Minibinder design against an Aquimarina deaminase domain-containing protein

An aspartate stands out at this site, a charged residue directly after a hydrophobic stretch of strand made of valine, isoleucine and leucine. The target is a deaminase domain-containing protein from Aquimarina, and the sequence may cover only one of its domains.

Target sequence: MQRVSTRSDIYEQSKIFPKERLKEFKKSFGKRNLASIKGNVGNKKYSGKIRRSGDEFEGNPIFDTYKVDKQGNIDVDGAWSREWDTEYVMLSEIAQSKGAVKGGVYPKVKGEIIISSELPYCVSCQGVIQDFSDMFPNLDVILIDGLR

Starting binder, 67 residues: QRLYNFTLVFFSRRGGKRYLRDTREFSVFARDVEDVARKAKARAARLRAASPDGYTSVIIFISALNQ

Predicted structure:
């Protein structure tokens, strides 16, 4: 499933945090994915701060990933690990903040989050998103991709 | 206003396993991303409430369409 993005969507998000976002926009826009989370998970609120790809998740893995190339092919030459994808790291950090472990289910965690990404969600990230939703069945997850 | 596509993916749970129940696609005009998210969430809530299977969760995918 392919989505179309415009620079205006990224620009509107940058107006919330203009100095940091202009710096990240100029530095990262052409190379690193930019993404954000807005909403709440239980009592924890997320403001929609822009985050770029390349940060590592710190802790024991909570979700599984795959090596995926640009075209979505799994485990082929040129594929790379998606454990540094912005979505993987953000979803893993949310799960960690709720004390979650791989395979756990936490129906008492409620809320709604909107996850926005410049690049389309690859097959690995779509799997992480589905596992995240299973882990938090009473958390509404809204995903917007293709914003680049 | 812009044209957006959104896809609603509905699941149920039984015995701790997730089951895909339905996938629905819509195109709507909306002012911005927050407006389309609100519209998609409202549509998802109505479909969940009307479901004979009692959908337990939904994932909402949204994309802006080319102008």
């Amino acid at each position: 499933m392919q989505r179309v993005s415009t620079r205006s969507d990224i620009y509107e998000q940058s107006k919330i945090f203009p100095k940091e976002r202009l710096k990240e926009f100029k530095k990262s826009f052409g190379k690193r994915n930019l993404a954000s989370i807005k909403g709440n998970v239980g009592n924890k609120k997320y403001s929609g701060k822009i985050r770029r790809s390349g940060d590592e998740f710190e802790g024991n893995p909570i979700f599984d990933t795959y090596k995926v190339d640009k075209q979505g092919n799994i485990d082929v030459d040129g594929a790379w690990s998606r454990e540094w994808d912005t979505e993987y790291v953000m979803l893993s950090e949310i799960a960690q903040s709720k004390g979650a472990v791989k395979g756990g289910v936490y129906p008492k965690v409620k809320g709604e989050i909107i996850i926005s990404s410049e690049l389309p969600y690859c097959v690995s990230c779509q799997g992480v998103i589905q596992d995240f939703s299973d882990m938090f069945p009473n958390l509404d997850v809204i995903l917007i991709d293709g914003l680049r | 206003q812009r044209l957006y596509n959104f896809t609603l993916v509905f699941f149920s749970r039984r015995g701790g396993k997730r089951y895909l129940r339905d996938t629905r696609e819509f195109s709507v005009f909306a002012r911005d991303v927050e407006d389309v998210a609100r519209k998609a969430k409202a549509r998802a809530a109505r479909l969940r409430a009307a479901s004979p299977d009692g959908y337990t969760s939904v994932i909402i995918f949204i994309s802006a369409l080319n102008q």

Every structure and every effect on binding described here comes from computation rather than experiment. Each variant is made from the parent, the best design at that point, and compared with it.

Variant 1. Two binder mutations, I to T at position 59 and I to L at position 62, reduce predicted binding. Both lie in strand 3. Neither the starting design nor the variant can be placed reliably on the target, so contacts offer no explanation, and the two effects cannot be separated.

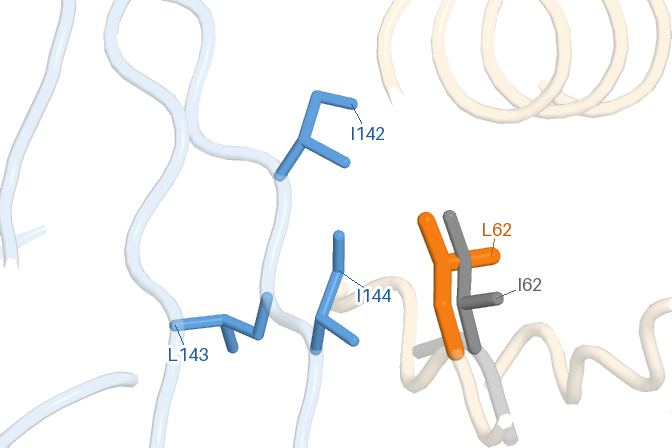
I to L at position 62, with the old side chain gray, the new one orange and target I142, L143 and I144 blue. Dashes in these pictures mark polar contacts in a single prediction; the description keeps to bonds found in a majority of the models.

Variant 2. With I to Q at position 60, the binder is predicted to bind more weakly. Its placement remains uncertain. One possible reason is that glutamine is more polar than isoleucine and less inclined to form a strand.

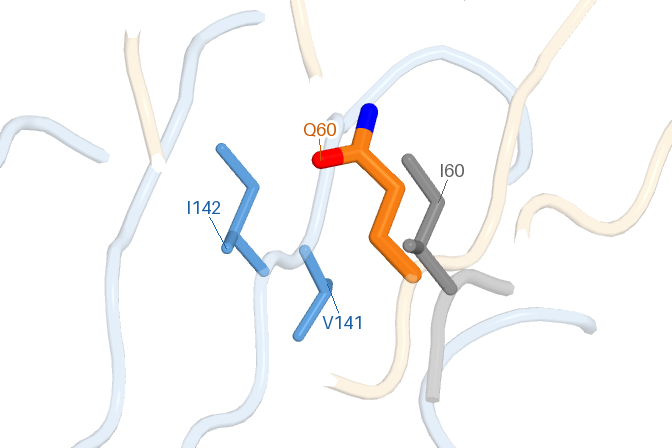
I to Q at position 60, with target V141 and I142.

Variant 3. R to E at position 2 is combined with I to R at position 59, and predicted binding is reduced. The pair reverses a charge in strand 1 and adds one to strand 3. There is no dependable pose to interpret, and either mutation could be responsible.

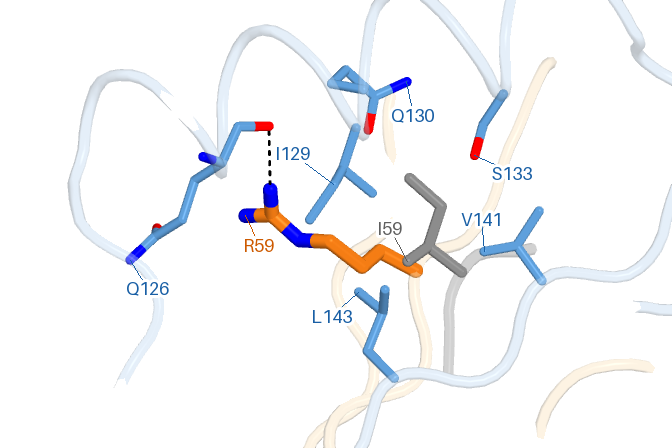
I to R at position 59, with target Q130, S133, V141 and L143.

Variant 4. I to E at position 62 reduces predicted binding. An acid replaces a hydrophobic side chain in strand 3, but the pose is still unresolved, so no particular contact explains the loss.

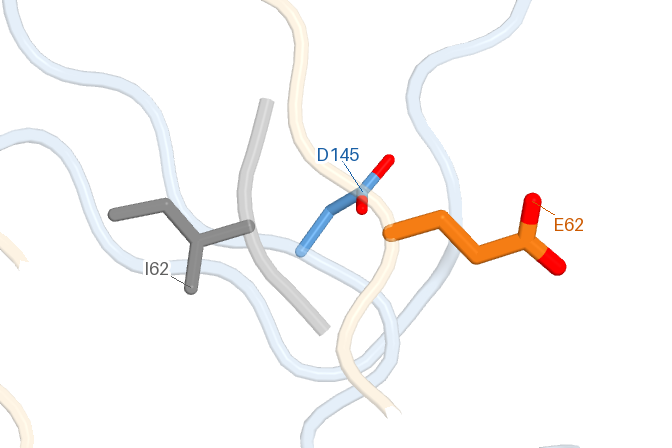
I to E at position 62 with target D145, the old binder overlaid on the new pose.

Variant 5. With F to H at position 61, the binder is predicted to bind more tightly. It now has a defined pose, in which strand 3 pairs with the target strand from V141 to D145. Binder H61 rests against target L143 and D145 and hydrogen bonds to D145. Histidine keeps a flat ring while adding nitrogens that can engage an aspartate, which plausibly helps settle the pairing. This variant becomes the parent.

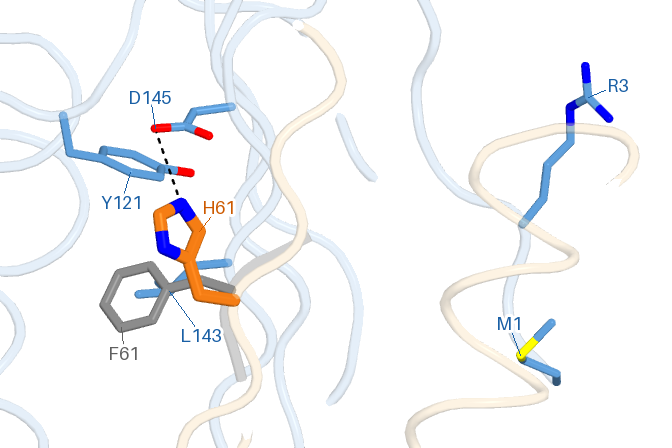
F to H at position 61, with target Y121, L143 and D145.

Variant 6. E to V at position 34 and V to K at position 58 together greatly reduce predicted binding. In the parent, binder E34 in helix 1 has no consistent partner, whereas binder V58 lies against target D140 and forms hydrogen bonds through its backbone to target D140 and V141. The variant loses its defined pose. Replacing a strand-favoring valine may disturb the pairing, although neither mutation is tested alone.

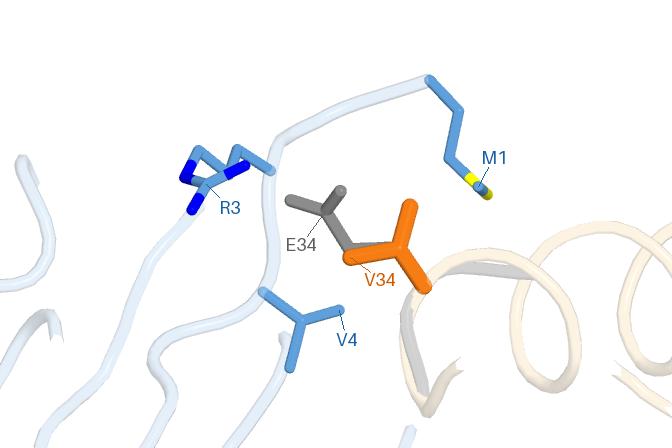
E to V at position 34, overlaid on the parent's pose, with target M1, R3 and V4.

Variant 7. S to N at position 57 leaves predicted binding essentially unchanged. The serine, in strand 3, only grazes target P137, L139 and D140. Asparagine contacts P137 and hydrogen bonds to the target backbone at S133 and L139. The cost of taking its amide out of water may offset those gains. The parent keeps serine.

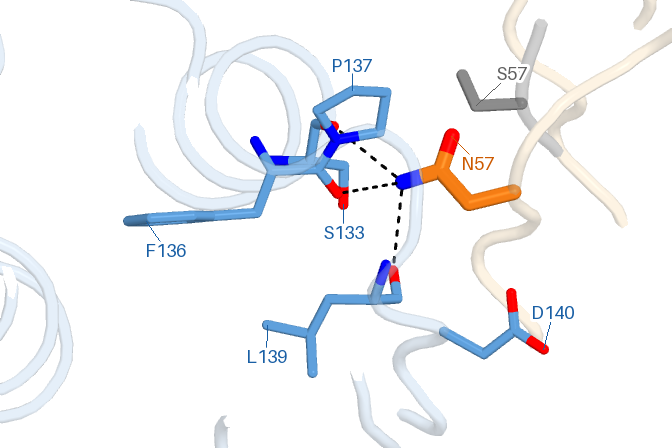
S to N at position 57, with target S133, P137 and L139.

Variant 8. After S to H at position 63, predicted binding is reduced. Either side chain makes only marginal contact with target D145. Elsewhere, binder R18 gains a hydrogen bond to the backbone of target Q130, but binder V58 loses its contacts with target D140 and V141. A bulky ring near one end of strand 3 may loosen the pairing at the other.

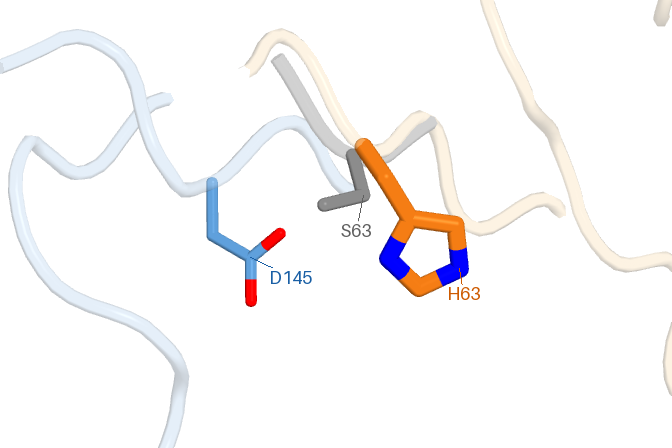
S to H at position 63, with target D145.

Variant 9. I to K at position 62 gives a binder predicted to bind far more weakly. Binder I62 sits against target I144 and forms backbone hydrogen bonds with target L143 and D145; with lysine, no reliable pose remains. Since glutamate also fares poorly here, the likely need is a hydrophobic, strand-favoring residue, with neither charge suitable.

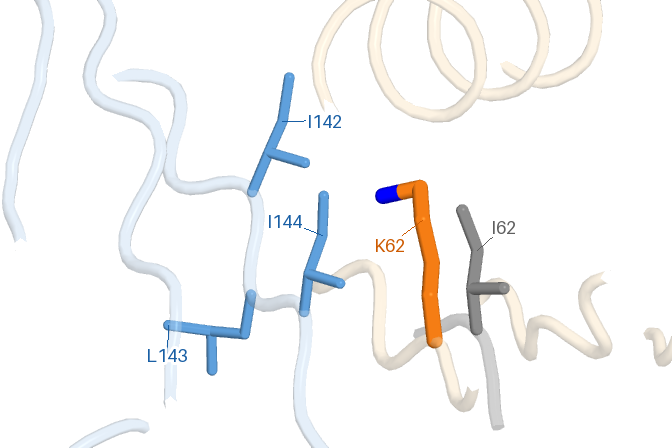
I to K at position 62, with target I142, L143 and I144.

Variant 10. S to A at position 57 reduces predicted binding. Alanine gives up the serine's light contacts with target P137, L139 and D140. Binder V58 also loses its backbone hydrogen bond to target D140, and binder L65 leaves target P120. As asparagine is tolerated, a polar group here may help seat the strand.

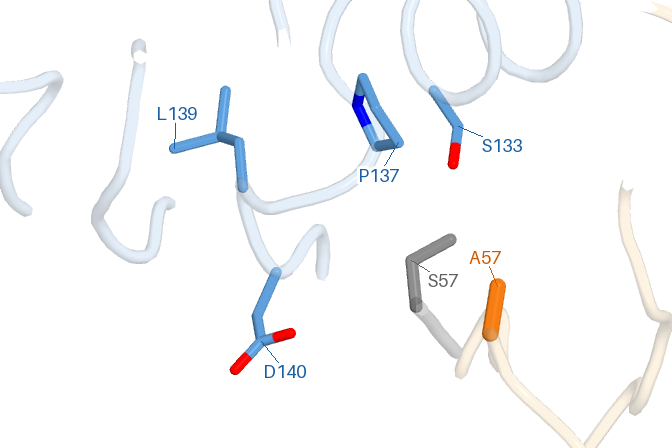
S to A at position 57, with target P137, L139 and D140.

Variant 11. With K to Q at position 41 and I to M at position 60, predicted binding is sharply reduced. In the parent, binder K41 reaches from helix 1 to form a salt bridge with target E112 and contact target I142. Binder I60 also touches I142, while its backbone pairs with target V141 and L143. The variant has no settled placement. The lost charge, the more flexible strand residue or both could be the cause.

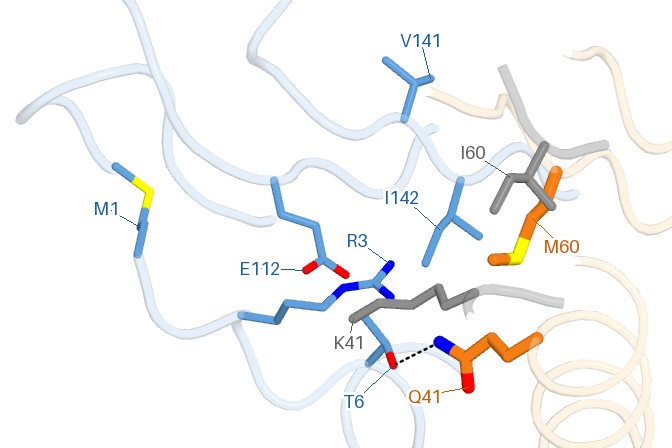
K to Q at position 41 and I to M at position 60, with target E112, V141 and I142.

Variant 12. Carrying P to K at position 52 and A to P at position 64, the binder is predicted to bind far more tightly. Position 52 is in a loop, with no lasting target contact before or after. At the end of strand 3, binder A64 pairs with the backbone of target D145 and touches target L147, whereas proline lies against target G146. Binder L65 loses contact with target P120 and G146. These contacts do not explain the gain. Proline restricts the backbone, so adding or removing one may favor a better-fitting shape, but neither mutation is isolated. Both pass into the new parent.

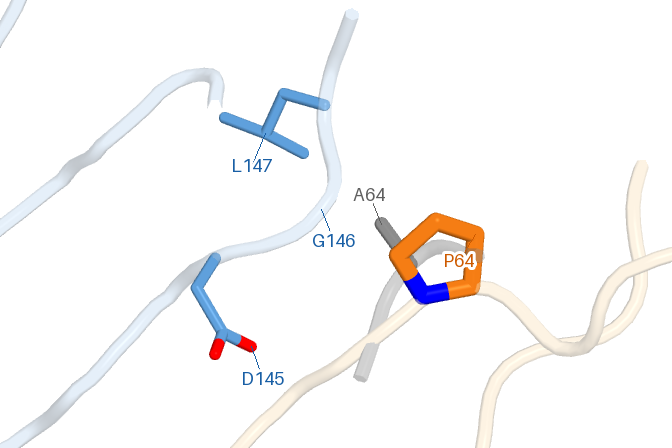
A to P at position 64, with target D145, G146 and L147.

Variant 13. On changing T to S at position 56, predicted binding is reduced. Both residues, at the start of strand 3, just brush target P137, N138 and D140, so the contacts do not show why removing a methyl group matters.

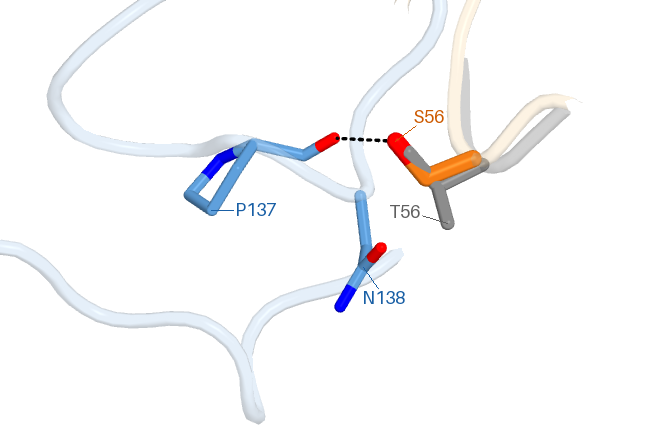
T to S at position 56, with target P137 and N138.

Variant 14. I to V at position 59 yields a variant predicted to bind more weakly. Isoleucine reaches both target S133 and L143, while the shorter valine reaches only L143, and the pose shifts. Both are hydrophobic and branched, which suggests that length matters here.

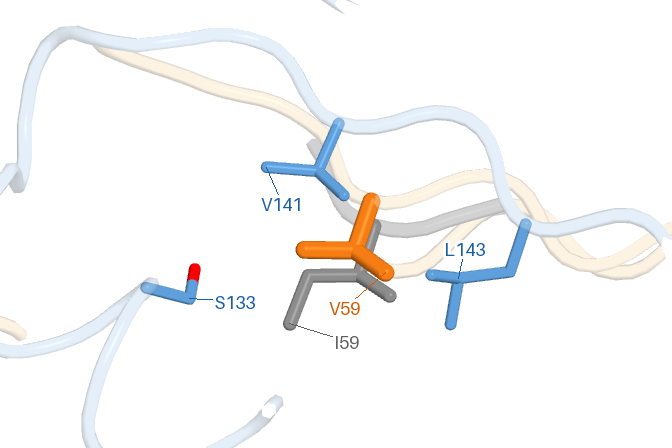
I to V at position 59, with target S133, V141 and L143.

Variant 15. R to F at position 13 improves predicted binding. The arginine, in strand 1, lies against target P107 and P137. Phenylalanine keeps both contacts and adds target V105. An aromatic ring probably suits this nonpolar patch of loops better than a charged side chain does. The mutation is carried forward.

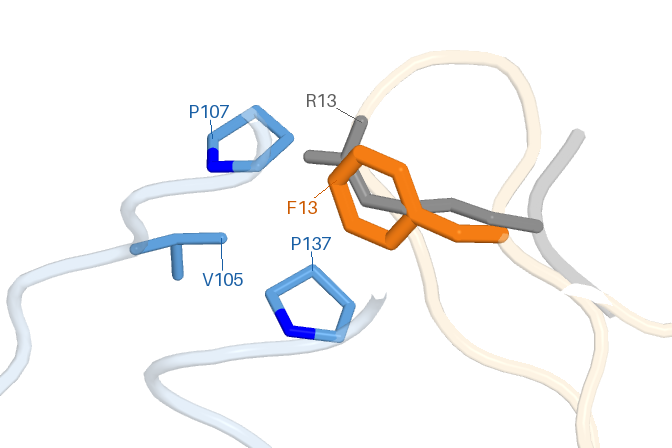
R to F at position 13, with target V105, P107 and P137.

Variant 16. With S to T at position 63, predicted binding stays about the same. In this parent, the serine hydrogen bonds to target D145. Threonine does too and also bonds to that residue's backbone, while binder P64 gains contact with target L147. A small hydroxyl-bearing side chain appears sufficient, and serine is retained.

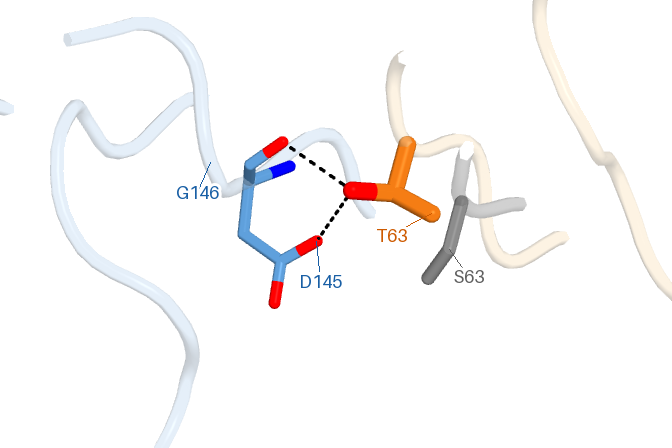
S to T at position 63, with target D145 and G146.

Variant 17. T to S at position 56, now in the parent carrying F13, leaves predicted binding largely unchanged. Both residues hydrogen bond to the backbone of target P137, although binder S57 loses contact with target N138. Set beside variant 13, this suggests that the value of the methyl group depends on the surrounding interface. Threonine stays.

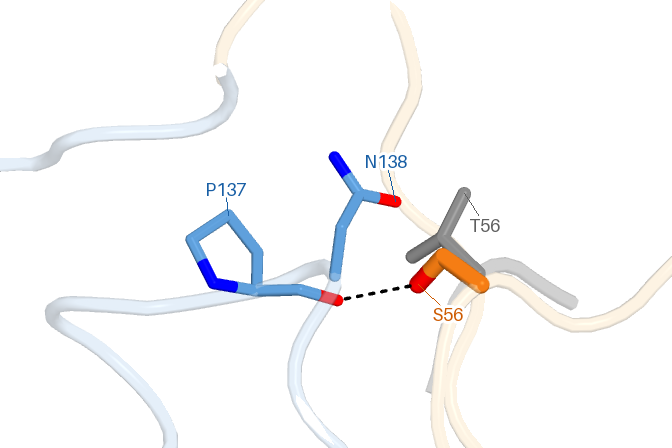
T to S at position 56, shown with target P137 and N138.

Variant 18. N to R at position 5 makes no appreciable difference to predicted binding. Neither residue at this strand 1 position engages the target consistently, so the added charge has no evident partner there. The mutation is not kept.

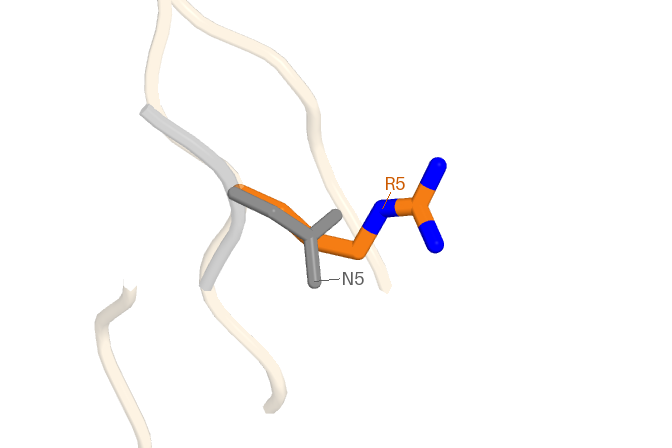
N to R at position 5, with no target residue near enough to draw.

Variant 19. After A to V at position 37, predicted binding is about unchanged. The alanine, in helix 1, has no regular target contact, and valine only skims target I114, I142 and I144, perhaps too lightly to matter. The parent stands.

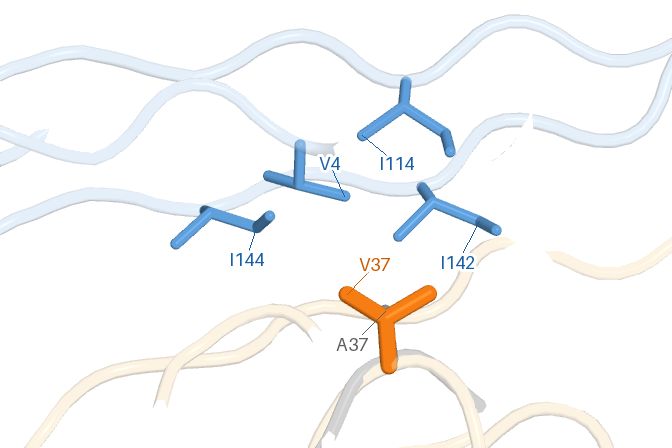
A to V at position 37, with target I114, I142 and I144.

The best design overall is variant 15. It carries R to F at position 13, P to K at position 52, F to H at position 61 and A to P at position 64. It is predicted to bind far more tightly than the starting design, with a confidently modelled interface.

Final binder sequence: QRLYNFTLVFFSFRGGKRYLRDTREFSVFARDVEDVARKAKARAARLRAASKDGYTSVIIHISPLNQ

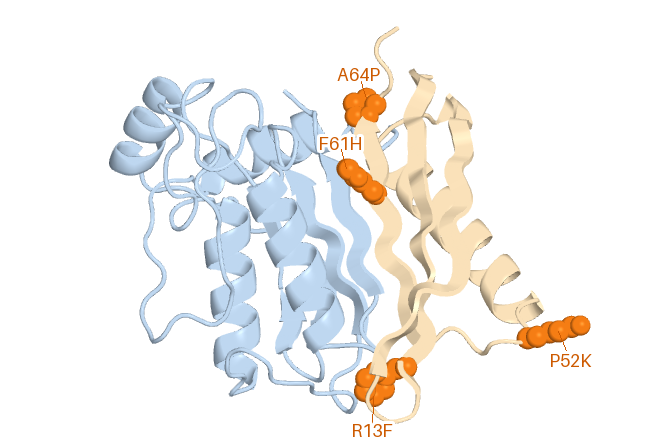
The final complex, with the target pale blue, the binder pale orange and side chains that differ from the start as orange spheres.

Against this target, the predictions favor a binder strand that pairs with target V141 to D145 through the backbones of binder V58, I60 and I62. Branched hydrophobic side chains suit this stretch: binder I60 meets target I142, binder I62 meets target I144, and binder I59 is long enough to span target S133 and L143. Polar residues suit its flanks. Histidine is preferred to phenylalanine at binder position 61, beside target D145, with serine or threonine at 63. At the other end, serine or asparagine serves at binder position 57, and threonine is the safer choice at 56. Proline at 64 with lysine at 52 is strongly favored, though only tested as a pair.

Beyond the strand, the predictions favor phenylalanine at binder position 13, against target V105, P107 and P137. The final model also sets binder V33 against target T6 and I144, and has salt bridges from binder R18 to target D134, binder E34 to target R3 and K38, binder K41 to target E112 and binder R48 to target D140, none of them tested alone. The predictions argue against charged or polar replacements for the hydrophobic residues at binder positions 58, 59, 60 and 62, most directly at 60 and 62, and against a shorter side chain at 59, alanine at 57 and a residue as bulky as histidine at 63.